Designing a minibinder against the Hit-like protein involved in cell-cycle regulation

Target sequence: MINDEVSTMDNCIFCKIVAGQIPSAKVYEDHETFAFLDIAPANKGHCLVVPKKHMATVEEAAPEALAAMMRAAKKVARAISSAQGNTAYNIVVNNGREAGQIVFHLHLHVIPRYADDELVIDWERAKRRAKYASGEIEQVRLAIGKFL

Starting binder sequence: MIKEVDSFEELKEKVKNPKEVLSVGERDGYTYIAFEDEDENGEYESYVLKIPKDEGFDEVMDYLQQ

A model of the two together, with the target as the first chain:
């Protein structure tokens, strides 16, 4: 329903930003991708990298589109480091509402990191970690493997 | 539908639960601020606020990023 749902693209702020209909703090563009500053950044220099075509999630993207986004993110991350002086960064995809996706136009976050920046991605810093019971990790490994 | 808002007063009337500021850009003497609001049902509504450059930006951002 992509083409017959023109309202989906007409209702997407990221599509309008890519088209130049809504101005943004653009930092990068090529044939397939567009990147602009996140205005509510985790750290200054935080960019969003998006495909120019409307794709809601990772599942909707062809492998080539995902590769193009990662190539653009690499270029953007390098440019951020040259300008901002960071030596580390995160590349993050929030895929799906439960993972924190709010805008359903696929986007990568490129977040510069600094010594002592105090940014905490809560699940990584032991706010909550799951535990496997004895033998459970192997059972989960096998169960996932059935679908690969 | 992306809804348009042309002043801070109109913003406060129509947007009650702003959740995410998506972009800020400038064109032809105006600042454009794209953002999303969450209604009572958990559905997101997309907005663009257009205000004259250098007029009320801090107040608007304070309101949107509450």
């Amino acid at each position: 329903m992509i083409n017959d749902e023109v309202s989906t693209m007409d209702n997407c702020i990221f599509c309008k930003i890519v088209a130049g209909q809504i101005p943004s703090a653009k930092v990068y563009e090529d044939h397939e991708t567009f990147a602009f500053l996140d205005i509510a950044p985790a750290n200054k220099g935080h960019c969003l990298v998006v495909p120019k075509k409307h794709m809601a999630t990772v599942e909707e993207a062809a492998p080539e589109a995902l590769a193009a986004m990662m190539r653009a993110a690499k270029k953007v991350a390098r440019a951020i480091s040259s300008a901002q002086g960071n030596t580390a960064y995160n590349i993050v995809v929030n895929n799906g509402r439960e993972a924190g996706q709010i805008v359903f136009h696929l986007h990568l976050h490129v977040i510069p990191r600094y010594a002592d920046d105090e940014l905490v991605i809560d699940w990584e810093r032991a706010k909550r970690r799951a535990k496997y019971a004895s033998g459970e990790i192997e059972q989960v490994r096998l169960a996932i493997g059935k679908f690969l | 539908m992306i809804k348009e808002v042309d002043s801070f007063e109109e913003l406060k009337e129509k947007v009650k639960n702003p959740k995410e500021v998506l972009s800020v850009g400038e064109r032809d003497g105006y600042t454009y601020i794209a953002f999303e609001d969450e209604d009572e049902n958990g559905e997101y509504e997309s907005y663009v606020l257009k205000i004259p450059k250098d007029e009320g930006f801090d107040e608007v951002m304070d309101y949107l990023q509450q």

All structures and effects described here were predicted by computation and judged at the binding interface, not measured.

Trial 1 made I2V and V24M in the starting binder, after which the complex showed improved predicted binding. The starting design had no reliable placement on the target. Now the binder's Val2, in a loop, rested against target Ile13 and Lys16. Met24, in the binder's second strand, touched target Ile39 and formed a backbone-to-backbone hydrogen bond with target Ala25. This variant became the running best.

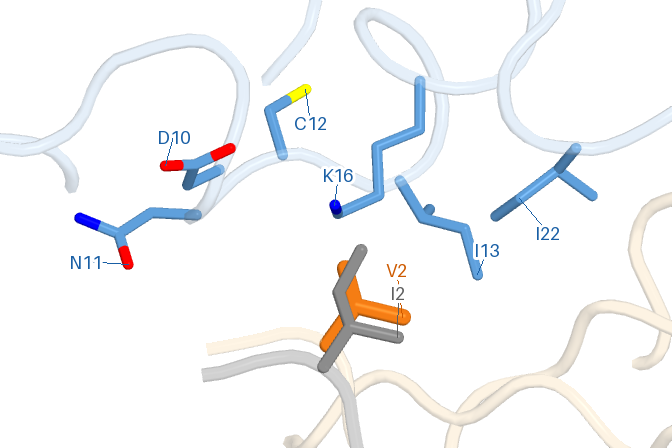
The I2V site with target Asn11, Ile13 and Lys16, showing the old side chain in gray, the new one in orange and target residues in blue. In every panel, a dashed line is a polar contact in that particular model; the description keeps to bonds found in a majority of the models.

In trial 2, predicted binding strength for the M24V variant was lower than for the running best. Restoring valine left the binder without a reliable placement, so I2V alone had not been enough. Methionine's longer, flexible side chain probably reached target Ile39 in a way that valine could not. Met24 stayed.

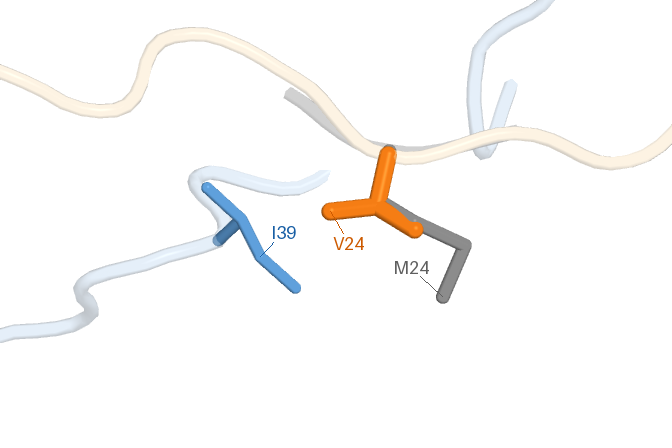
The binder's M24V site with target Ile39.

Trial 3 modeled R27K, which appeared to impair binding. The binder's Arg27, in the second strand, had hydrogen bonded to the backbone of target Gly20 and lain against target Pro23. With lysine, the docking became uncertain. The charge was the same, so arginine's reach and flat guanidinium group probably mattered. Arg27 was retained.

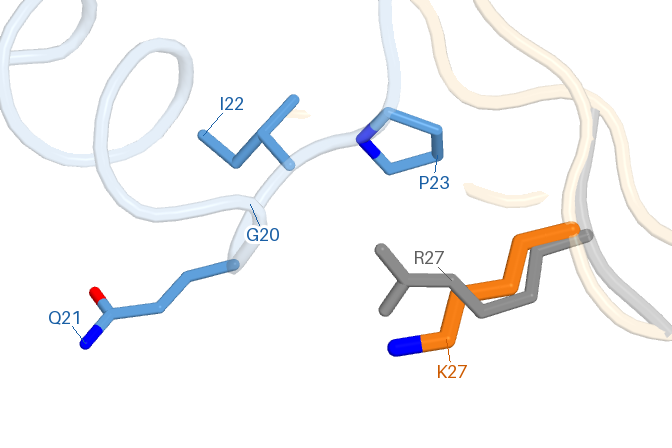
The binder's R27K site with target Gly20 and Pro23.

Binding-wise, the S23V and E43W variant of trial 4 was predicted to be impaired. In the binder, Ser23 of the second strand had touched target Phe36, while Glu43 of the fourth strand had no consistent partner. No dependable complex emerged. Either the lost hydroxyl or the bulky tryptophan could have been responsible, and neither mutation was kept.

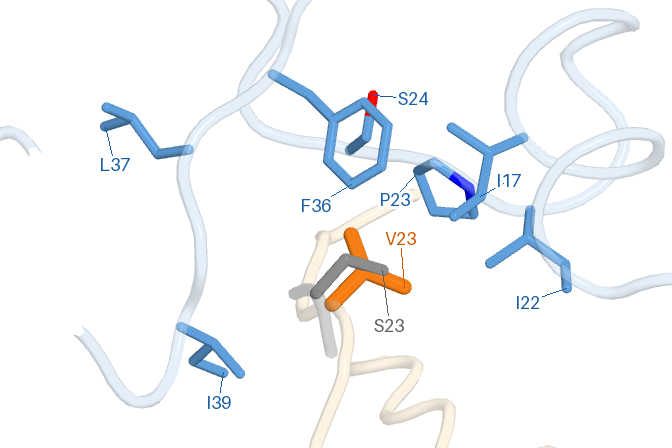
The binder's S23V site with target Ile17, Phe36 and Leu37.

In trial 5, M24S and A34W made the binder stick much less tightly in the prediction. Serine removed the long side chain that had met target Ile39. Tryptophan put a large ring system in the third strand, where the binder's small Ala34 had fitted against target Ile13. Lost contact and crowding were both plausible reasons why no clear binding mode remained. Both mutations were dropped.

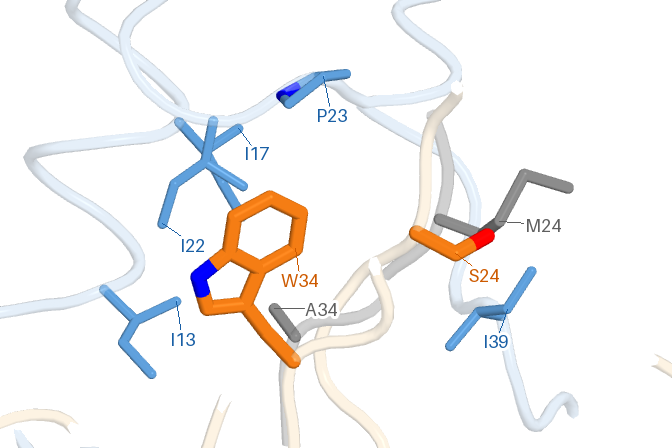
The binder's M24S and A34W sites with target Ile13 and Ile39.

Following F35Y in trial 6, the complex showed impaired predicted binding. The binder's Phe35, in the third strand, had only grazed target Ile13, yet adding a hydroxyl left the placement uncertain. So marginal a contact did not explain the result. Phe35 stayed.

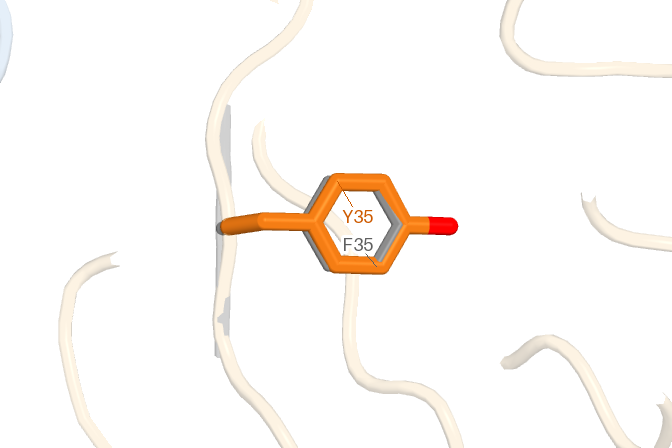
The binder's F35Y site, with no target residue close enough to be drawn.

In trial 7, modeled binding strength for the L22Y and F35Y variant was lower than for the running best. The binder's Leu22, in the second strand, had nestled among target Ile13, Phe14 and Val103, with a backbone hydrogen bond to target Ile39. Tyrosine kept these interactions except the one with Ile13, suggesting that leucine fitted this nonpolar patch better. However, Tyr35, which still just brushed Ile13, had been unfavorable alone, so L22Y could not be singled out. Although the binder's Met61 gained contact with Ile39, the variant was set aside.

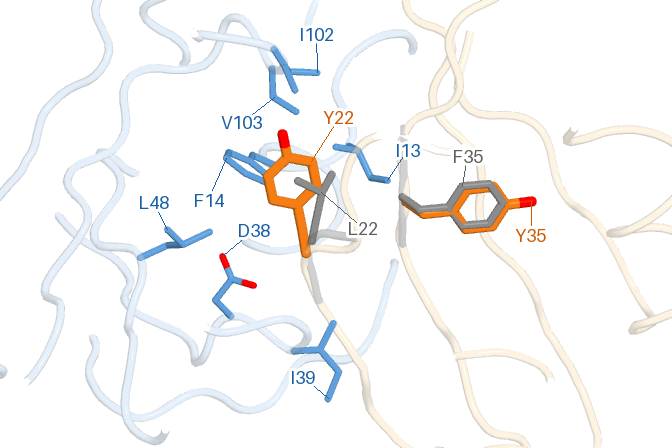
The binder's L22Y and F35Y sites with target Ile13, Phe14, Ile39 and Val103.

Trial 8 modeled E26L, which appeared to leave binding essentially unaffected. Both glutamate and leucine at this second-strand position only skimmed target Pro23, so the nonpolar side chain had little to cover. A salt bridge appeared between the binder's Glu43 and target Arg97 without evident benefit. The running best stood.

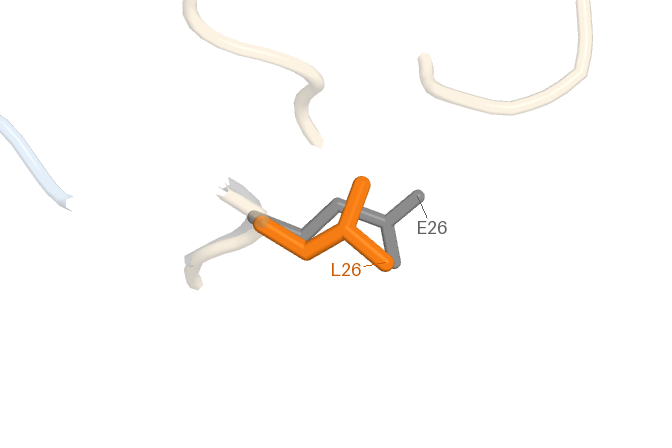
The binder's E26L site, with no target residue near enough to be shown.

Binding-wise, the A34F and E36L variant of trial 9 was predicted to be severely impaired. In the binder's third strand, Ala34 had touched target Ile13, and Glu36 had lain along target Ile102 and Val103. The variant had no reliable placement. As in trial 5, an aromatic residue at position 34 accompanied a large loss, which suggested limited room there, although neither trial isolated it. Both mutations were discarded.

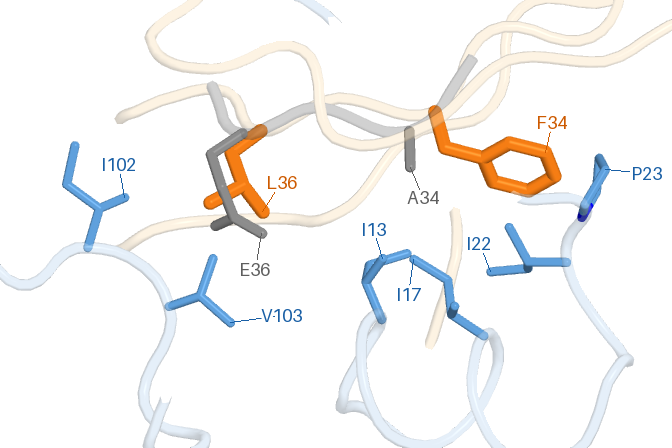
The binder's A34F and E36L sites with target Ile13, Ile102 and Val103.

In trial 10, E20L and V21T, both in the second strand, left the binder predicted to stick about as tightly as before. The binder's Glu20 had touched target Ile102 while sitting near the like-charged target Asp38. Leucine removed that pairing and kept the Ile102 contact, and threonine met target Ile39 as valine had. Any relief of repulsion was apparently small or offset, and neither mutation was adopted.

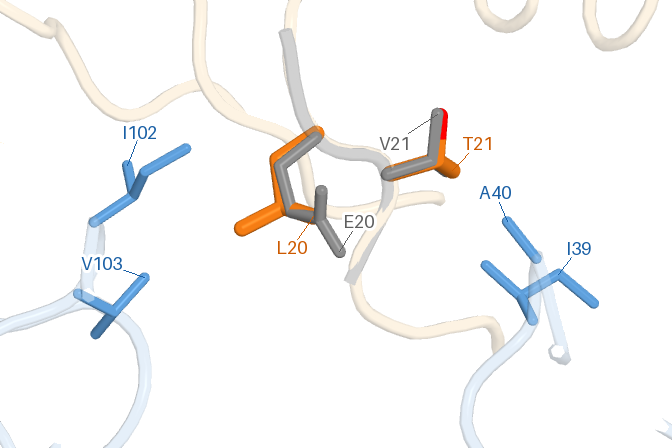
The binder's V21T and E20L sites with target Ile39, Ala40 and Ile102.

Following V2I and V21P in trial 11, the complex showed improved predicted binding. The restored Ile2, slightly larger than valine, reached target Asn11 as well as Ile13 and Lys16. The binder's Pro21 leaned on target Ala40, where valine had touched Ile39, and Met61 of the binder's second helix picked up Ile39. Proline may also have stiffened the backbone beside Leu22. The contributions could not be separated, and both mutations entered the running best.

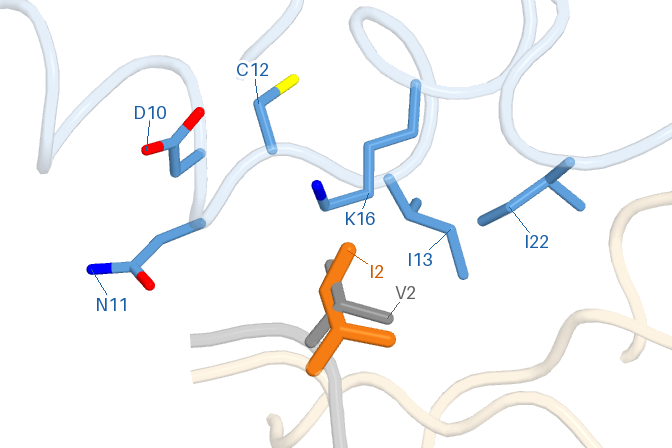
The binder's V2I site with target Asn11, Ile13 and Lys16.

In trial 12, predicted binding strength for the E20K and R27K variant was far lower than for the running best. The binder's Lys20 formed a salt bridge with target Asp38 but gave up the Ile102 contact. Lys27 still touched target Pro23 but lacked arginine's hydrogen bond to Gly20, consistent with trial 3. The binder's Pro21 gained contact with target Ile39, while Leu22 lost its backbone hydrogen bond to that residue. An attractive charge pair evidently did not cover these losses, and the variant was dropped.

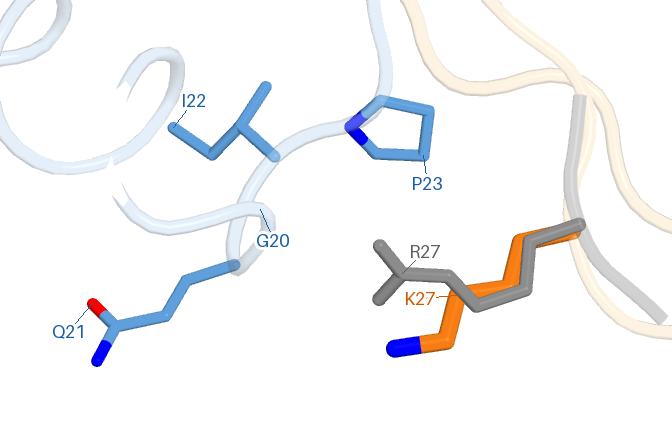
The binder's R27K site with target Gly20 and Pro23.

Trial 13 modeled F57N, which appeared to leave binding about the same. Phe57, in the binder's second helix, had rested on target Ile39, whereas the smaller, polar asparagine found no regular partner. Again the binder's Pro21 gained contact with Ile39, perhaps compensating, and Leu22 lost its hydrogen bond. Losing that bond was therefore unlikely to explain trial 12 by itself. Phe57 was retained.

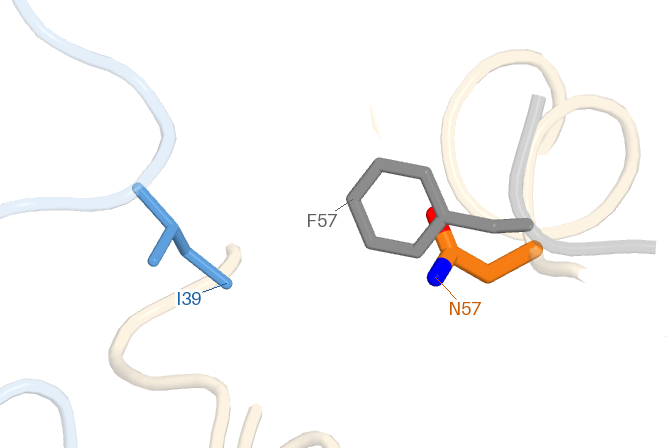
The binder's F57N site with target Ile39.

Binding-wise, the M1N and R27Y variant of trial 14 was predicted to be greatly impaired, and it no longer docked reliably. The binder's Met1, in the terminal loop, had hydrogen bonded through its backbone to target Asn11, which asparagine could in principle also do. Suspicion therefore fell on the loss of Arg27 and its bond to target Gly20, though this trial could not establish that. Neither mutation was kept.

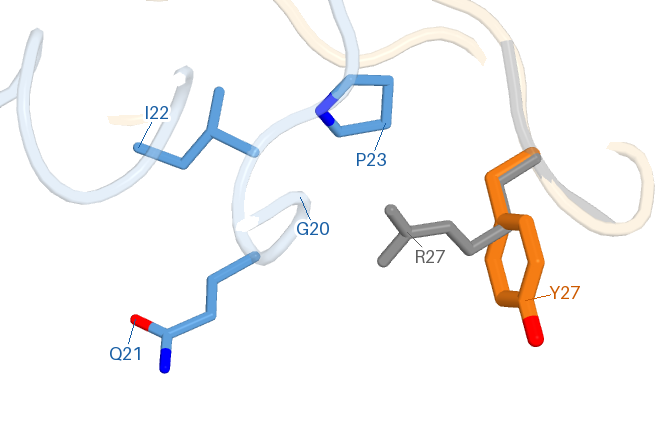
The binder's R27Y site with target Gly20 and Pro23.

In trial 15, S23T made the binder stick more tightly in the prediction. Serine had touched only target Phe36. Threonine also met target Ile17 and Ser24, and hydrogen bonded to the backbone of target Ala25 and Leu37. Its extra methyl group probably filled space and held the hydroxyl in a useful orientation. The valine of trial 4 had a similar shape but no hydroxyl to make such bonds. Thr23 joined the running best.

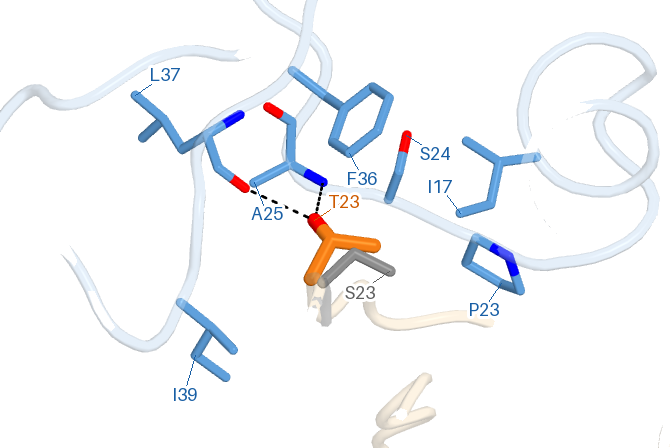
The binder's S23T site with target Ile17, Ser24, Phe36 and Leu37.

Following E36M and D37A in trial 16, the complex showed improved predicted binding. The binder's Met36 touched target Ile102 and Val103, as glutamate had, but an uncharged, greasy side chain plausibly suited them better. Neither aspartate nor alanine at neighboring position 37 had a persistent target contact. Its lost charge could still have contributed, so both mutations shared the credit and were carried forward.

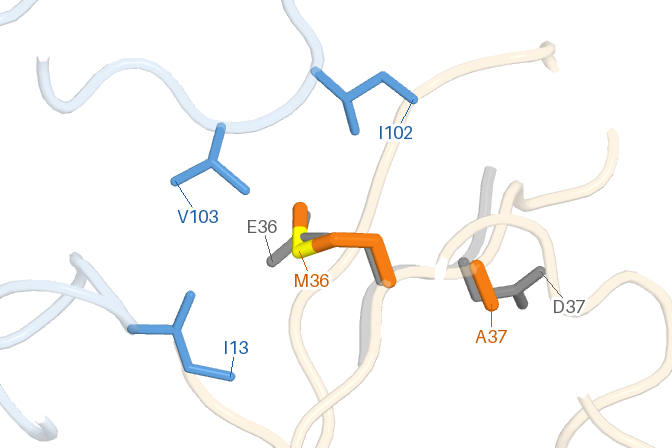
The binder's E36M and D37A sites with target Ile13, Ile102 and Val103.

In trial 17, predicted binding strength for the K3G and Q65M variant was about level with the running best. Position 3, in the binder's first strand, had no lasting target contact as either lysine or glycine. In the second helix, Gln65 had rested against target Ala40, which methionine only grazed. Both positions seemed peripheral, and neither mutation was adopted.

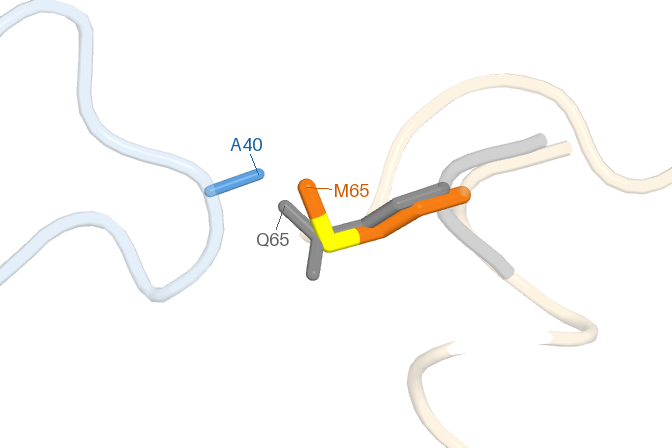
The binder's Q65M site with target Ala40.

The best design overall came from trial 16 and differed from the start by V21P, S23T, V24M, E36M and D37A. It had a well-defined modeled interface and far better predicted binding than the starting design.

Final binder sequence: MIKEVDSFEELKEKVKNPKEPLTMGERDGYTYIAFMAEDENGEYESYVLKIPKDEGFDEVMDYLQQ

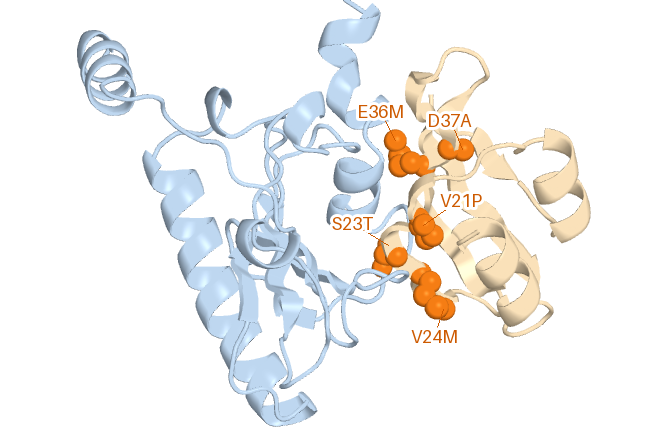
The whole final complex, with the target in pale blue, the binder in pale orange and side chains that differ from the start as orange spheres.

Taken together, the predictions favored a binder whose second strand combined nonpolar contacts with hydrogen bonds to the target backbone. Leu22 covered target Ile13, Phe14 and Val103. Position 23 did best as threonine, with a methyl group for packing and a hydroxyl for the backbone of target Ala25 and Leu37. Position 24 favored a long methionine beside target Ile39, and position 27 favored arginine reaching target Gly20. Around this strand, the predictions supported a small Ala34 against target Ile13 and, less certainly because they arrived in pairs, Ile2, Pro21 and Met36 on nearby, largely nonpolar surfaces.

The predictions disfavored shortening the binder's Met24, replacing Arg27 and putting tyrosine at position 35. Aromatic residues at binder positions 22 and 34 also fared poorly, though only in combination with other mutations. New salt bridges brought no net gain in the variants that formed them, so the computed preference was for close nonpolar fit and well-placed hydrogen bonds.